# Nanobody variants against an acyl-CoA thioester hydrolase

Target, an acyl-CoA thioester hydrolase from Actinomycetes: MATDARVADGGPGPALHSTTFRLSYADTDPAGILYYGAWFPWMERMQSEWFWLNDLRQDELKERHGFWTVTAHTACDYLEAVGLFDEIRIELRLGAVGRRSFEMLHRMVRTADDKVVARARIRIVAVSPGIDSVEIPALLRRHLDAWAQGARLTPTNSDQPTEATA

Starting nanobody, numbered sequentially along the chain: QVQLVESGGGLVQPGGSLRLSCAASGFNFEDYLMNWVRQPPGKGLEWVSDIIDEGEPPIYVDSVEGRFTIIRDNDKKMVYLQMTSLKTEDTAVYYCAKDEIRGNFLVPAHEGQGTQVTVSS

The predicted pose of the binder on its target:
Amino acid sequence: MATDARVADGGPGPALHSTTFRLSYADTDPAGILYYGAWFPWMERMQSEWFWLNDLRQDELKERHGFWTVTAHTACDYLEAVGLFDEIRIELRLGAVGRRSFEMLHRMVRTADDKVVARARIRIVAVSPGIDSVEIPALLRRHLDAWAQGARLTPTNSDQPTEATA
Amino acid sequence: QVQLVESGGGLVQPGGSLRLSCAASGFNFEDYLMNWVRQPPGKGLEWVSDIIDEGEPPIYVDSVEGRFTIIRDNDKKMVYLQMTSLKTEDTAVYYCAKDEIRGNFLVPAHEGQGTQVTVSS
Repeated sequence: MATDARVADGGPGPALHSTTFRLSYADTDPAGILYYGAWFPWMERMQSEWFWLNDLRQDELKERHGFWTVTAHTACDYLEAVGLFDEIRIELRLGAVGRRSFEMLHRMVRTADDKVVARARIRIVAVSPGIDSVEIPALLRRHLDAWAQGARLTPTNSDQPTEATA
Repeated sequence: QVQLVESGGGLVQPGGSLRLSCAASGFNFEDYLMNWVRQPPGKGLEWVSDIIDEGEPPIYVDSVEGRFTIIRDNDKKMVYLQMTSLKTEDTAVYYCAKDEIRGNFLVPAHEGQGTQVTVSS
């Protein structure tokens, strides 16, 4: 059963990570209207990019650090109709950071009129083998703290990595 | 063995209040996100609220926000649902649930018999 909750407007975090794209036939139903699930693959790509840029490769967390993350809650408010070929900017911000979880906040902005057309909140929980929820490990917390201050910790020597597939 | 025992339901008038309780045992309570879900008559399960830990902000389904409060007590291994301003559409069997990992998601899993809440004039 899907979890539904109202999504708060933009989060407090200063570190904005964004991507702009144009809606295509892959994002719309046969009537040319955005289908309700179209935002989720884009939000997942934004999340994965943050982990990648912070040298927290999601596919290596469990083996190298003994923890990984899972999604505990997703909510998306659909505020304005959008359609084929609208240009959308997706903005990712850090939301609340608790002891065991943190939130990633997404805003979808139609660039033609700078109107927020959707917003989403993704609650992410740290986990380890045999335990469903752990305190956010110190490594991850340091990266979240840096993000809250508009920075990234110790960048890797990696060049401009391509988007990782989830 | 995981046990979740719900109590505190009953018959109440519209506008009334109830406090549901959930006693948990058989697992390390502090490690799990806890939920309330409900099943209205003749319908499927609906998620109501969750709370990941003491001191973290809970999340609610829109229809109950501002009226229901989920509370977690790790020392007593209890979850509560304080319900106020009850409406007839809140009539349901209420279940407490802990989350399980399924793939990249946490999914509520209830174990108990639930507690009946009936809101009727």

All structures and binding effects here are computed predictions, which only experiments could confirm.

## CDR3 and its CDR1 neighbours

The first design made the change I101V in CDR3, where the isoleucine rested against the target's V127 and D132. It was a poorer predicted binder than the start, and no reliable bound structure emerged. Valine keeps the branching of isoleucine but is a carbon shorter, so it may have fallen short of the target's V127.

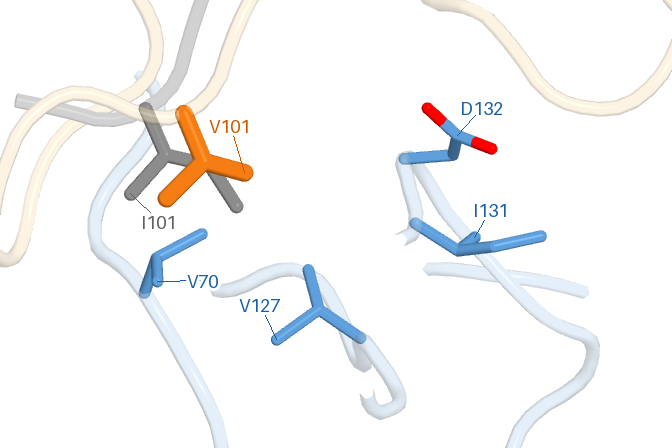
I101V near target V70, V127, I131 and D132, with the old side chain in gray, the new one in orange and target residues in blue. The close-ups each come from a single predicted structure, whose polar contacts are dashed; the discussion ignores those that don't recur across predictions.

G103D put an acid in place of a CDR3 glycine that only grazed the target's V70. This too was a poorer predicted binder than the start, with no dependable placement on the target. Glycine allows backbone angles that other residues strain to adopt, so the loop may have needed that freedom, or the charge may have been unwelcome near a valine.

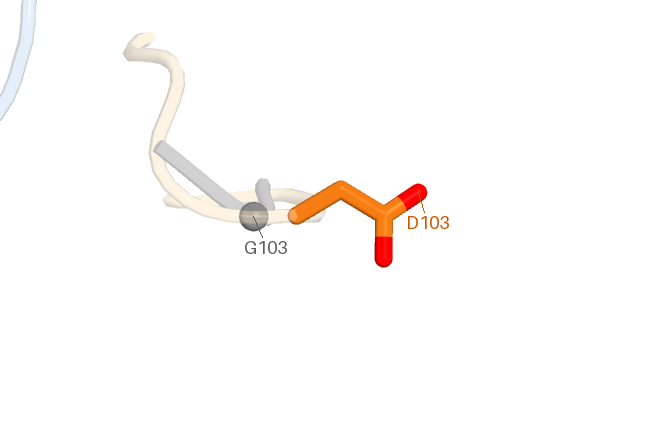
G103D, with no target residue close enough to be drawn.

D31I/I101V/L106H combined the valine at 101 with two other changes. In CDR1, D31 had formed a salt bridge with target R100, leaned on I131 and made a backbone hydrogen bond with S133. In CDR3, L106 had sat among the target's V70, A72 and V125, its backbone bonded to that of T71. The result was a poorer predicted binder whose contacts could not be trusted. Losing a charge pair and putting a polar ring on a hydrophobic patch could both have hurt, but I101V had already been unfavorable alone.

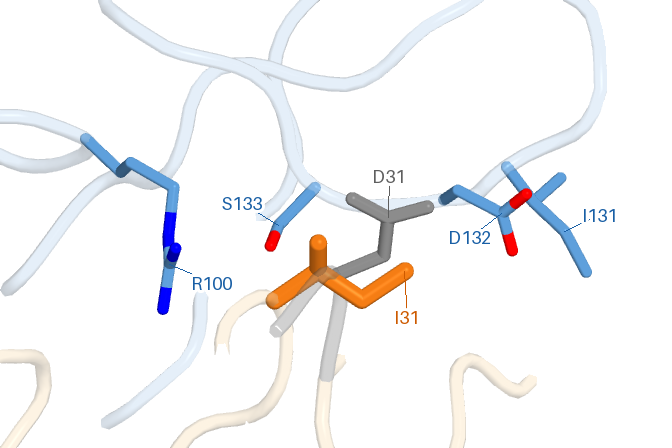
D31I beside target R100, I131, D132 and S133.

## CDR2 and the target's arginine loop

D53Y replaced a CDR2 aspartate that formed salt bridges with the target's R99 and R100 and lay against the latter. The design came out a poorer predicted binder than the start and lacked a well-defined binding mode. A carboxylate suits adjacent arginines, and a bulky, neutral tyrosine probably could not make up for the lost attraction.

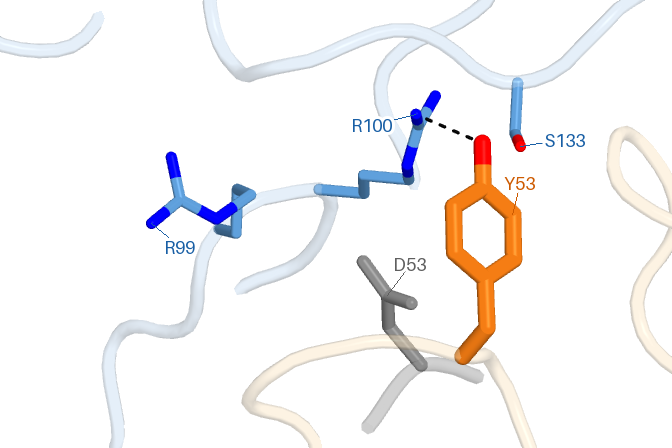
D53Y with target R99, R100 and S133.

## Across the three binding loops

D31S/Y32W/L106F removed the acid paired with target R100, enlarged the tyrosine lying against target D132, and put a ring in place of the leucine on the hydrophobic patch. It was a poorer predicted binder, with no credible complex to inspect. The lost charge or crowding by either larger side chain might have been responsible.

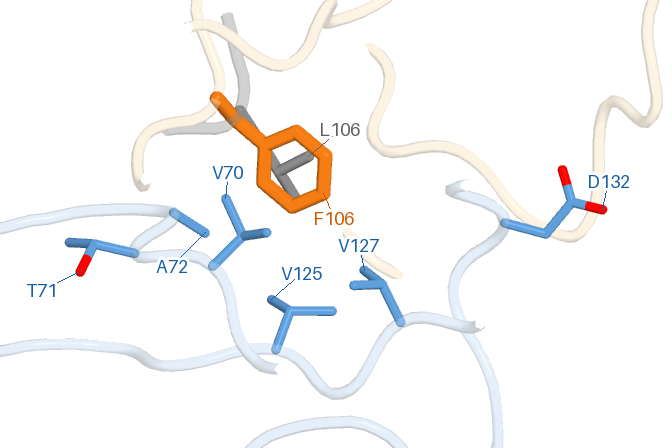
L106F among target V70, T71, A72, V125, V127 and D132.

E56R/I101P altered CDR2 and CDR3 together. E56 had touched target G98 and hydrogen-bonded to S101 and the backbone of R99 and R100, while I101 had met target V127 and D132. The pair gave a poorer predicted binder of uncertain orientation. Arginine would bring positive charge to an already positive loop, and proline could have distorted CDR3, so either was a plausible cause.

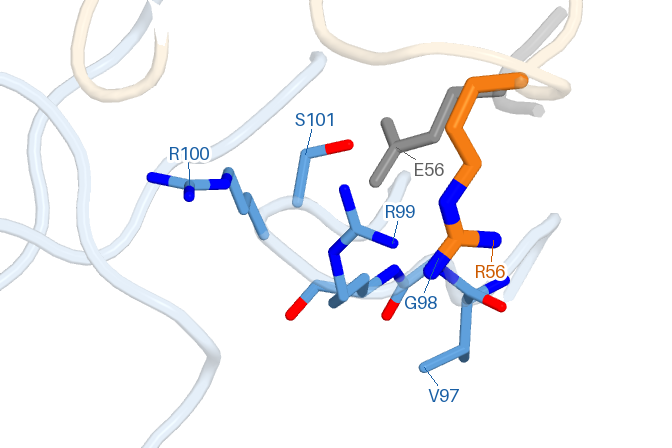
E56R, with the variant laid onto the earlier design's pose, beside target V97, G98, R99, R100 and S101.

D99M/E100Y exchanged two CDR3 acids, each in only glancing contact with target D132, for large neutral residues. This was also a poorer predicted binder than the start, and it could not be placed with confidence. Such faint original contacts do not explain the result.

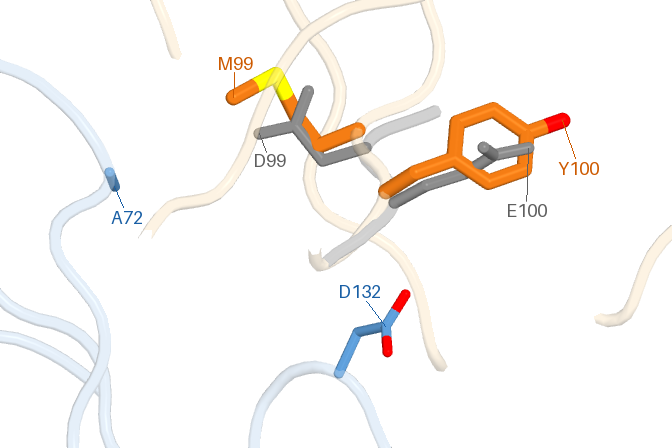
D99M and E100Y near target A72 and D132.

In L33F/L106F, two leucines became phenylalanines. L33 had just brushed the target's A72 and R123, whereas L106 had been seated on V70, A72 and V125. A poorer predicted binder resulted, again without a trustworthy structure. Both positions stayed hydrophobic, which suggests a problem of size or shape at one or both.

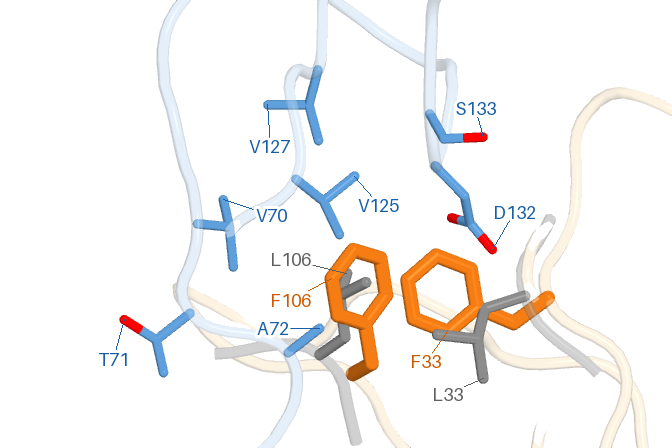
L106F and L33F with target V70, T71, A72, V125, V127, D132 and S133.

D31R/L106Y reversed the charge that had paired with target R100 and swapped the leucine on the hydrophobic patch for tyrosine. The design was a poorer predicted binder, leaving the start as the best design so far. Its bound geometry was unresolved, so repulsion from R100 and a poorly fitting ring remain only likely explanations.

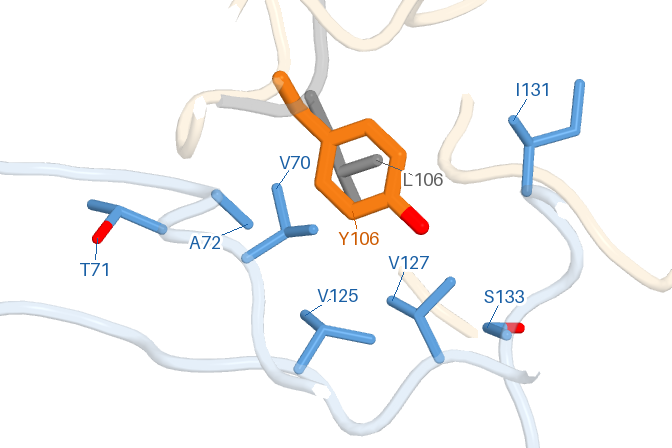
L106Y with target V70, T71, A72, V125, V127, I131 and S133.

E30S/D31N/E56D changed three acids around target R100. E30 had hydrogen-bonded to it through the binder's backbone, D31 had formed the salt bridge, and E56 had reached into the target's G98–S101 stretch. This was a better predicted binder and became the best design so far.

The shorter D56 kept the glutamate's hydrogen bonds, added one to the backbone of target S101, and nestled against G98, R99 and R100. Next door, binder G55 gained a backbone bond with target R99. S30 now only skimmed R100, and N31 held target S133 but gave up R100 and I131. Binder L33 settled on target V125, and I101 traded target D132 for W68. A shorter acid may have drawn CDR2 closer to the arginine loop, although E56D was never tested alone.

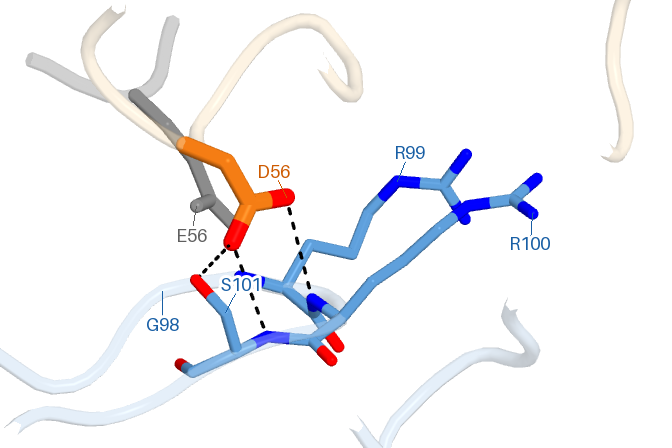
E56D against target G98, R99, R100 and S101.

With those three changes carried forward, L33Q/F105T made two hydrophobic residues polar. L33 had been touching target V125, and F105 had lain on target T71. The design was neither a better nor a poorer predicted binder to any clear degree, and it was not kept. Q33 made only light contact with the target's A72, V125 and D132, as did T105 with V70 and T71. Apparently neither original side chain was essential.

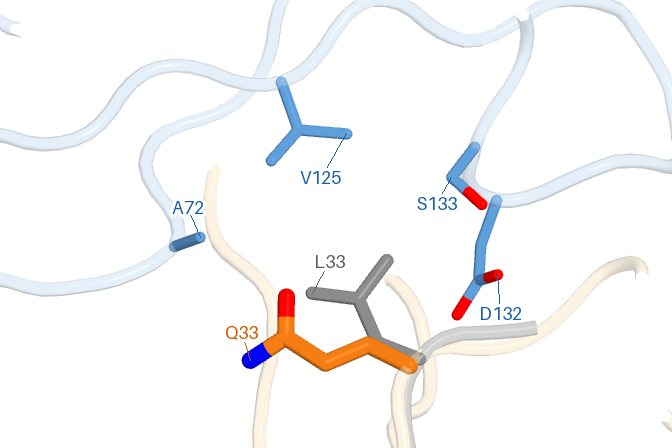
L33Q near target A72, V125, D132 and S133.

N31D/D99S restored the CDR1 acid and removed one from CDR3. N31 had been hydrogen-bonded to target S133, and D99 had no consistent partner. Together they made a better predicted binder, and both were carried forward. D31 kept the S133 bonds and regained target I131, though not the R100 salt bridge. S99 lay at the fringe of target D132, which binder I101 and L106 now both contacted, while L33 let go of target V125 and I101 of W68. Removing a negative charge near D132 may have eased repulsion. However, D99M/E100Y had also removed it and fared poorly, so the replacement's size or the accompanying change probably mattered.

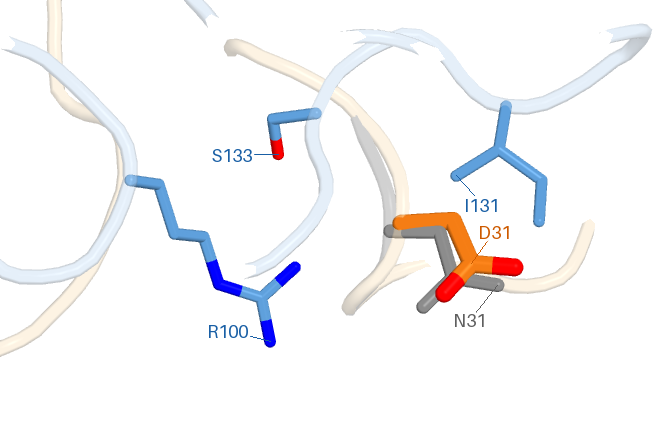
N31D with target R100, I131 and S133.

S30H/D56E enlarged the serine that skimmed target R100 and lengthened the aspartate fitted against G98–S101. Compared with the best design so far, it was a poorer predicted binder. H30 gained a hydrogen bond to R100, and the L33 backbone gained one to target D132. But E56 no longer pressed on target G98 and R99 or bonded to the S101 backbone, and G55 lost its bond to R99. Binder D31 also lost part of its bonding to target S133, and I101 left D132. This largely mirrored the earlier shift in CDR2 and supported aspartate at 56, without ruling out a cost from H30.

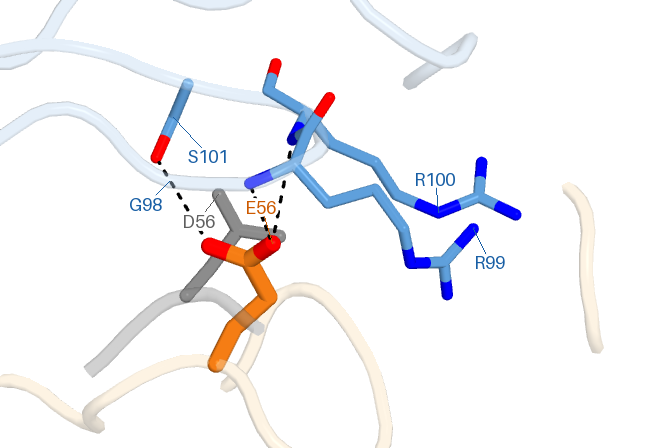
D56E beside target G98, R99, R100 and S101.

Y32F/L106P took the hydroxyl off the tyrosine lying on target D132 and replaced the leucine that contacted the target's V70, A72, V125, D132 and T71 backbone. The outcome was a far poorer predicted binder. Neither new residue kept a stable contact. Binder D31 lost target I131 and its backbone pairing with S133, and framework W47 came away from target H73, although P57 picked up target A96 and I101 picked up V125. Proline is the likelier culprit, since it lacks both leucine's reach and the amide hydrogen used in pairing with a strand.

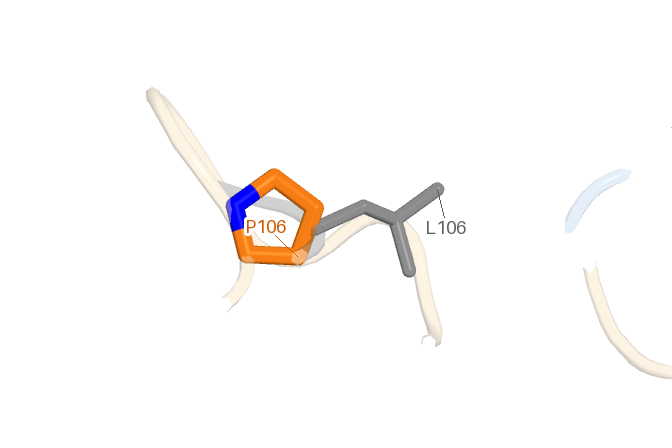
L106P, with the old binder laid onto the new pose and no target residue close enough to be drawn.

## CDR2 and CDR3 along the target's strands

I52G/E100D removed a CDR2 side chain that lay against the target's R100 and R123, and shortened an acid that hardly reached target D132. It was a much poorer predicted binder, for which no reliable complex was obtained. Arginine side chains offer a nonpolar stretch as well as a charge, and glycine probably left a gap against them and loosened CDR2. A contribution from E100D cannot be excluded.

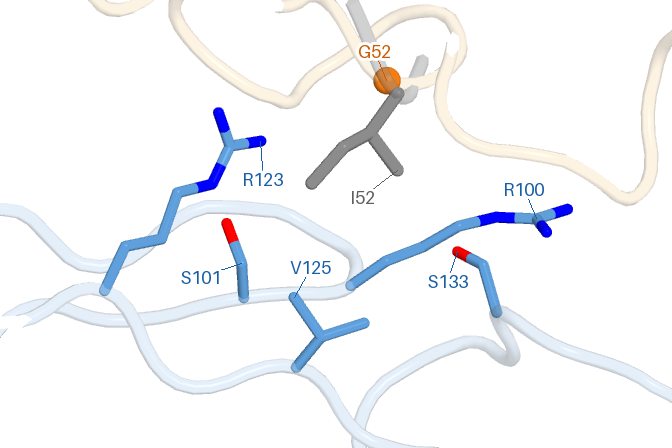
I52G with target R100, S101, R123, V125 and S133.

D56L/P57E/F105L replaced the aspartate bonded into the target's arginine loop, the proline whose backbone bonded to target R123, and the phenylalanine on target T71. This design was also a far poorer predicted binder. E57 and L105 preserved their predecessors' contacts, but L56 lay against the target's A96, V97 and G98 with none of the former hydrogen bonds. Binder G55 lost target R99 and D53 no longer lay against R100, while I52 gained V125. Leucine's side chain cannot accept hydrogen bonds, which points to position 56, though losing proline's rigidity may have added to the cost.

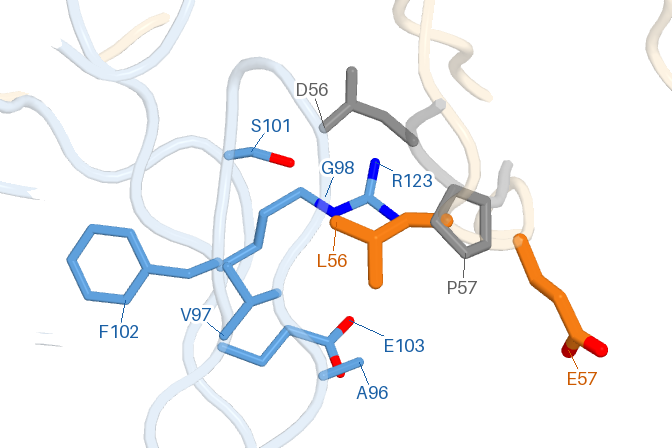
D56L and P57E near target A96, V97, G98, S101, F102, E103 and R123.

## CDR1 and the target's D132 loop

Y32S put a small polar residue in place of the ring resting on target D132. It was a better predicted binder than the best design so far, and the change was kept. S32 itself scarcely touched D132, and binder I101 and L106 lost their contacts with it. Instead, binder K98 formed a salt bridge with D132, and D31 recovered its salt bridge with target R100. Removing the ring probably made room for these charge pairs, so the benefit appears to have been indirect.

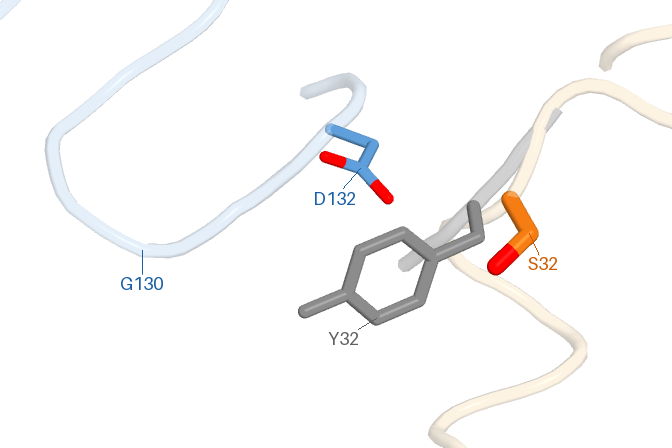
Y32S near target G130 and D132.

## The interface as a whole

The best design overall carried E30S/Y32S/E56D/D99S. It was a far better predicted binder than the start, with an interface modelled at moderate confidence.

Final sequence: QVQLVESGGGLVQPGGSLRLSCAASGFNFSDSLMNWVRQPPGKGLEWVSDIIDEGDPPIYVDSVEGRFTIIRDNDKKMVYLQMTSLKTEDTAVYYCAKSEIRGNFLVPAHEGQGTQVTVSS

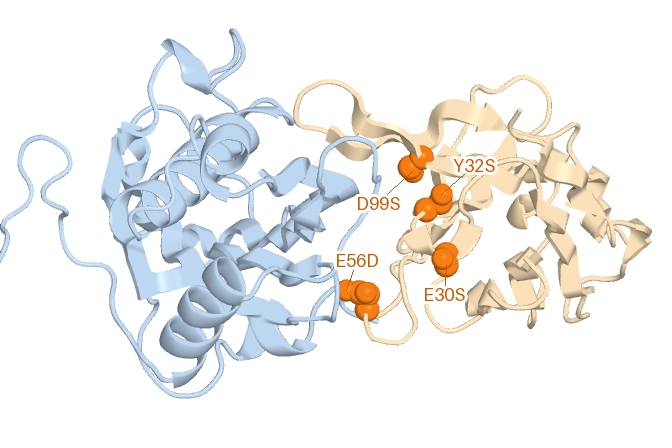
The whole final complex, with the target in pale blue, the binder in pale orange and side chains that differ from the start as orange spheres.

The predictions favor a binder that meets this target's arginines with acids: D31 at R100, D53 at R99 and R100, and D50 at R123. They also favor a short acid at binder position 56, where aspartate hydrogen-bonded to the target's R99–S101 backbone alongside G55. Hydrophobic binder residues supported these polar contacts, with I52 and I59 against the arginines and W47 on target H73.

In CDR3, the favored side chains are aliphatic: isoleucine at 101 for target V127, and leucine at 106 for V70, A72 and V125, with the backbones of binder N104 and L106 bonded to target T71. Near target D132, the predictions favor serine at binder position 32, and possibly at 99, with K98 supplying the opposite charge. Binder positions 33 and 105 tolerated polar replacements.

The clearest things to avoid, each tested alone, are valine at 101, aspartate at 103 and tyrosine at 53. Designs with several changes also argue, less directly, against glycine at 52, a longer, positive or hydrophobic residue at 56, and proline or an aromatic ring at 106.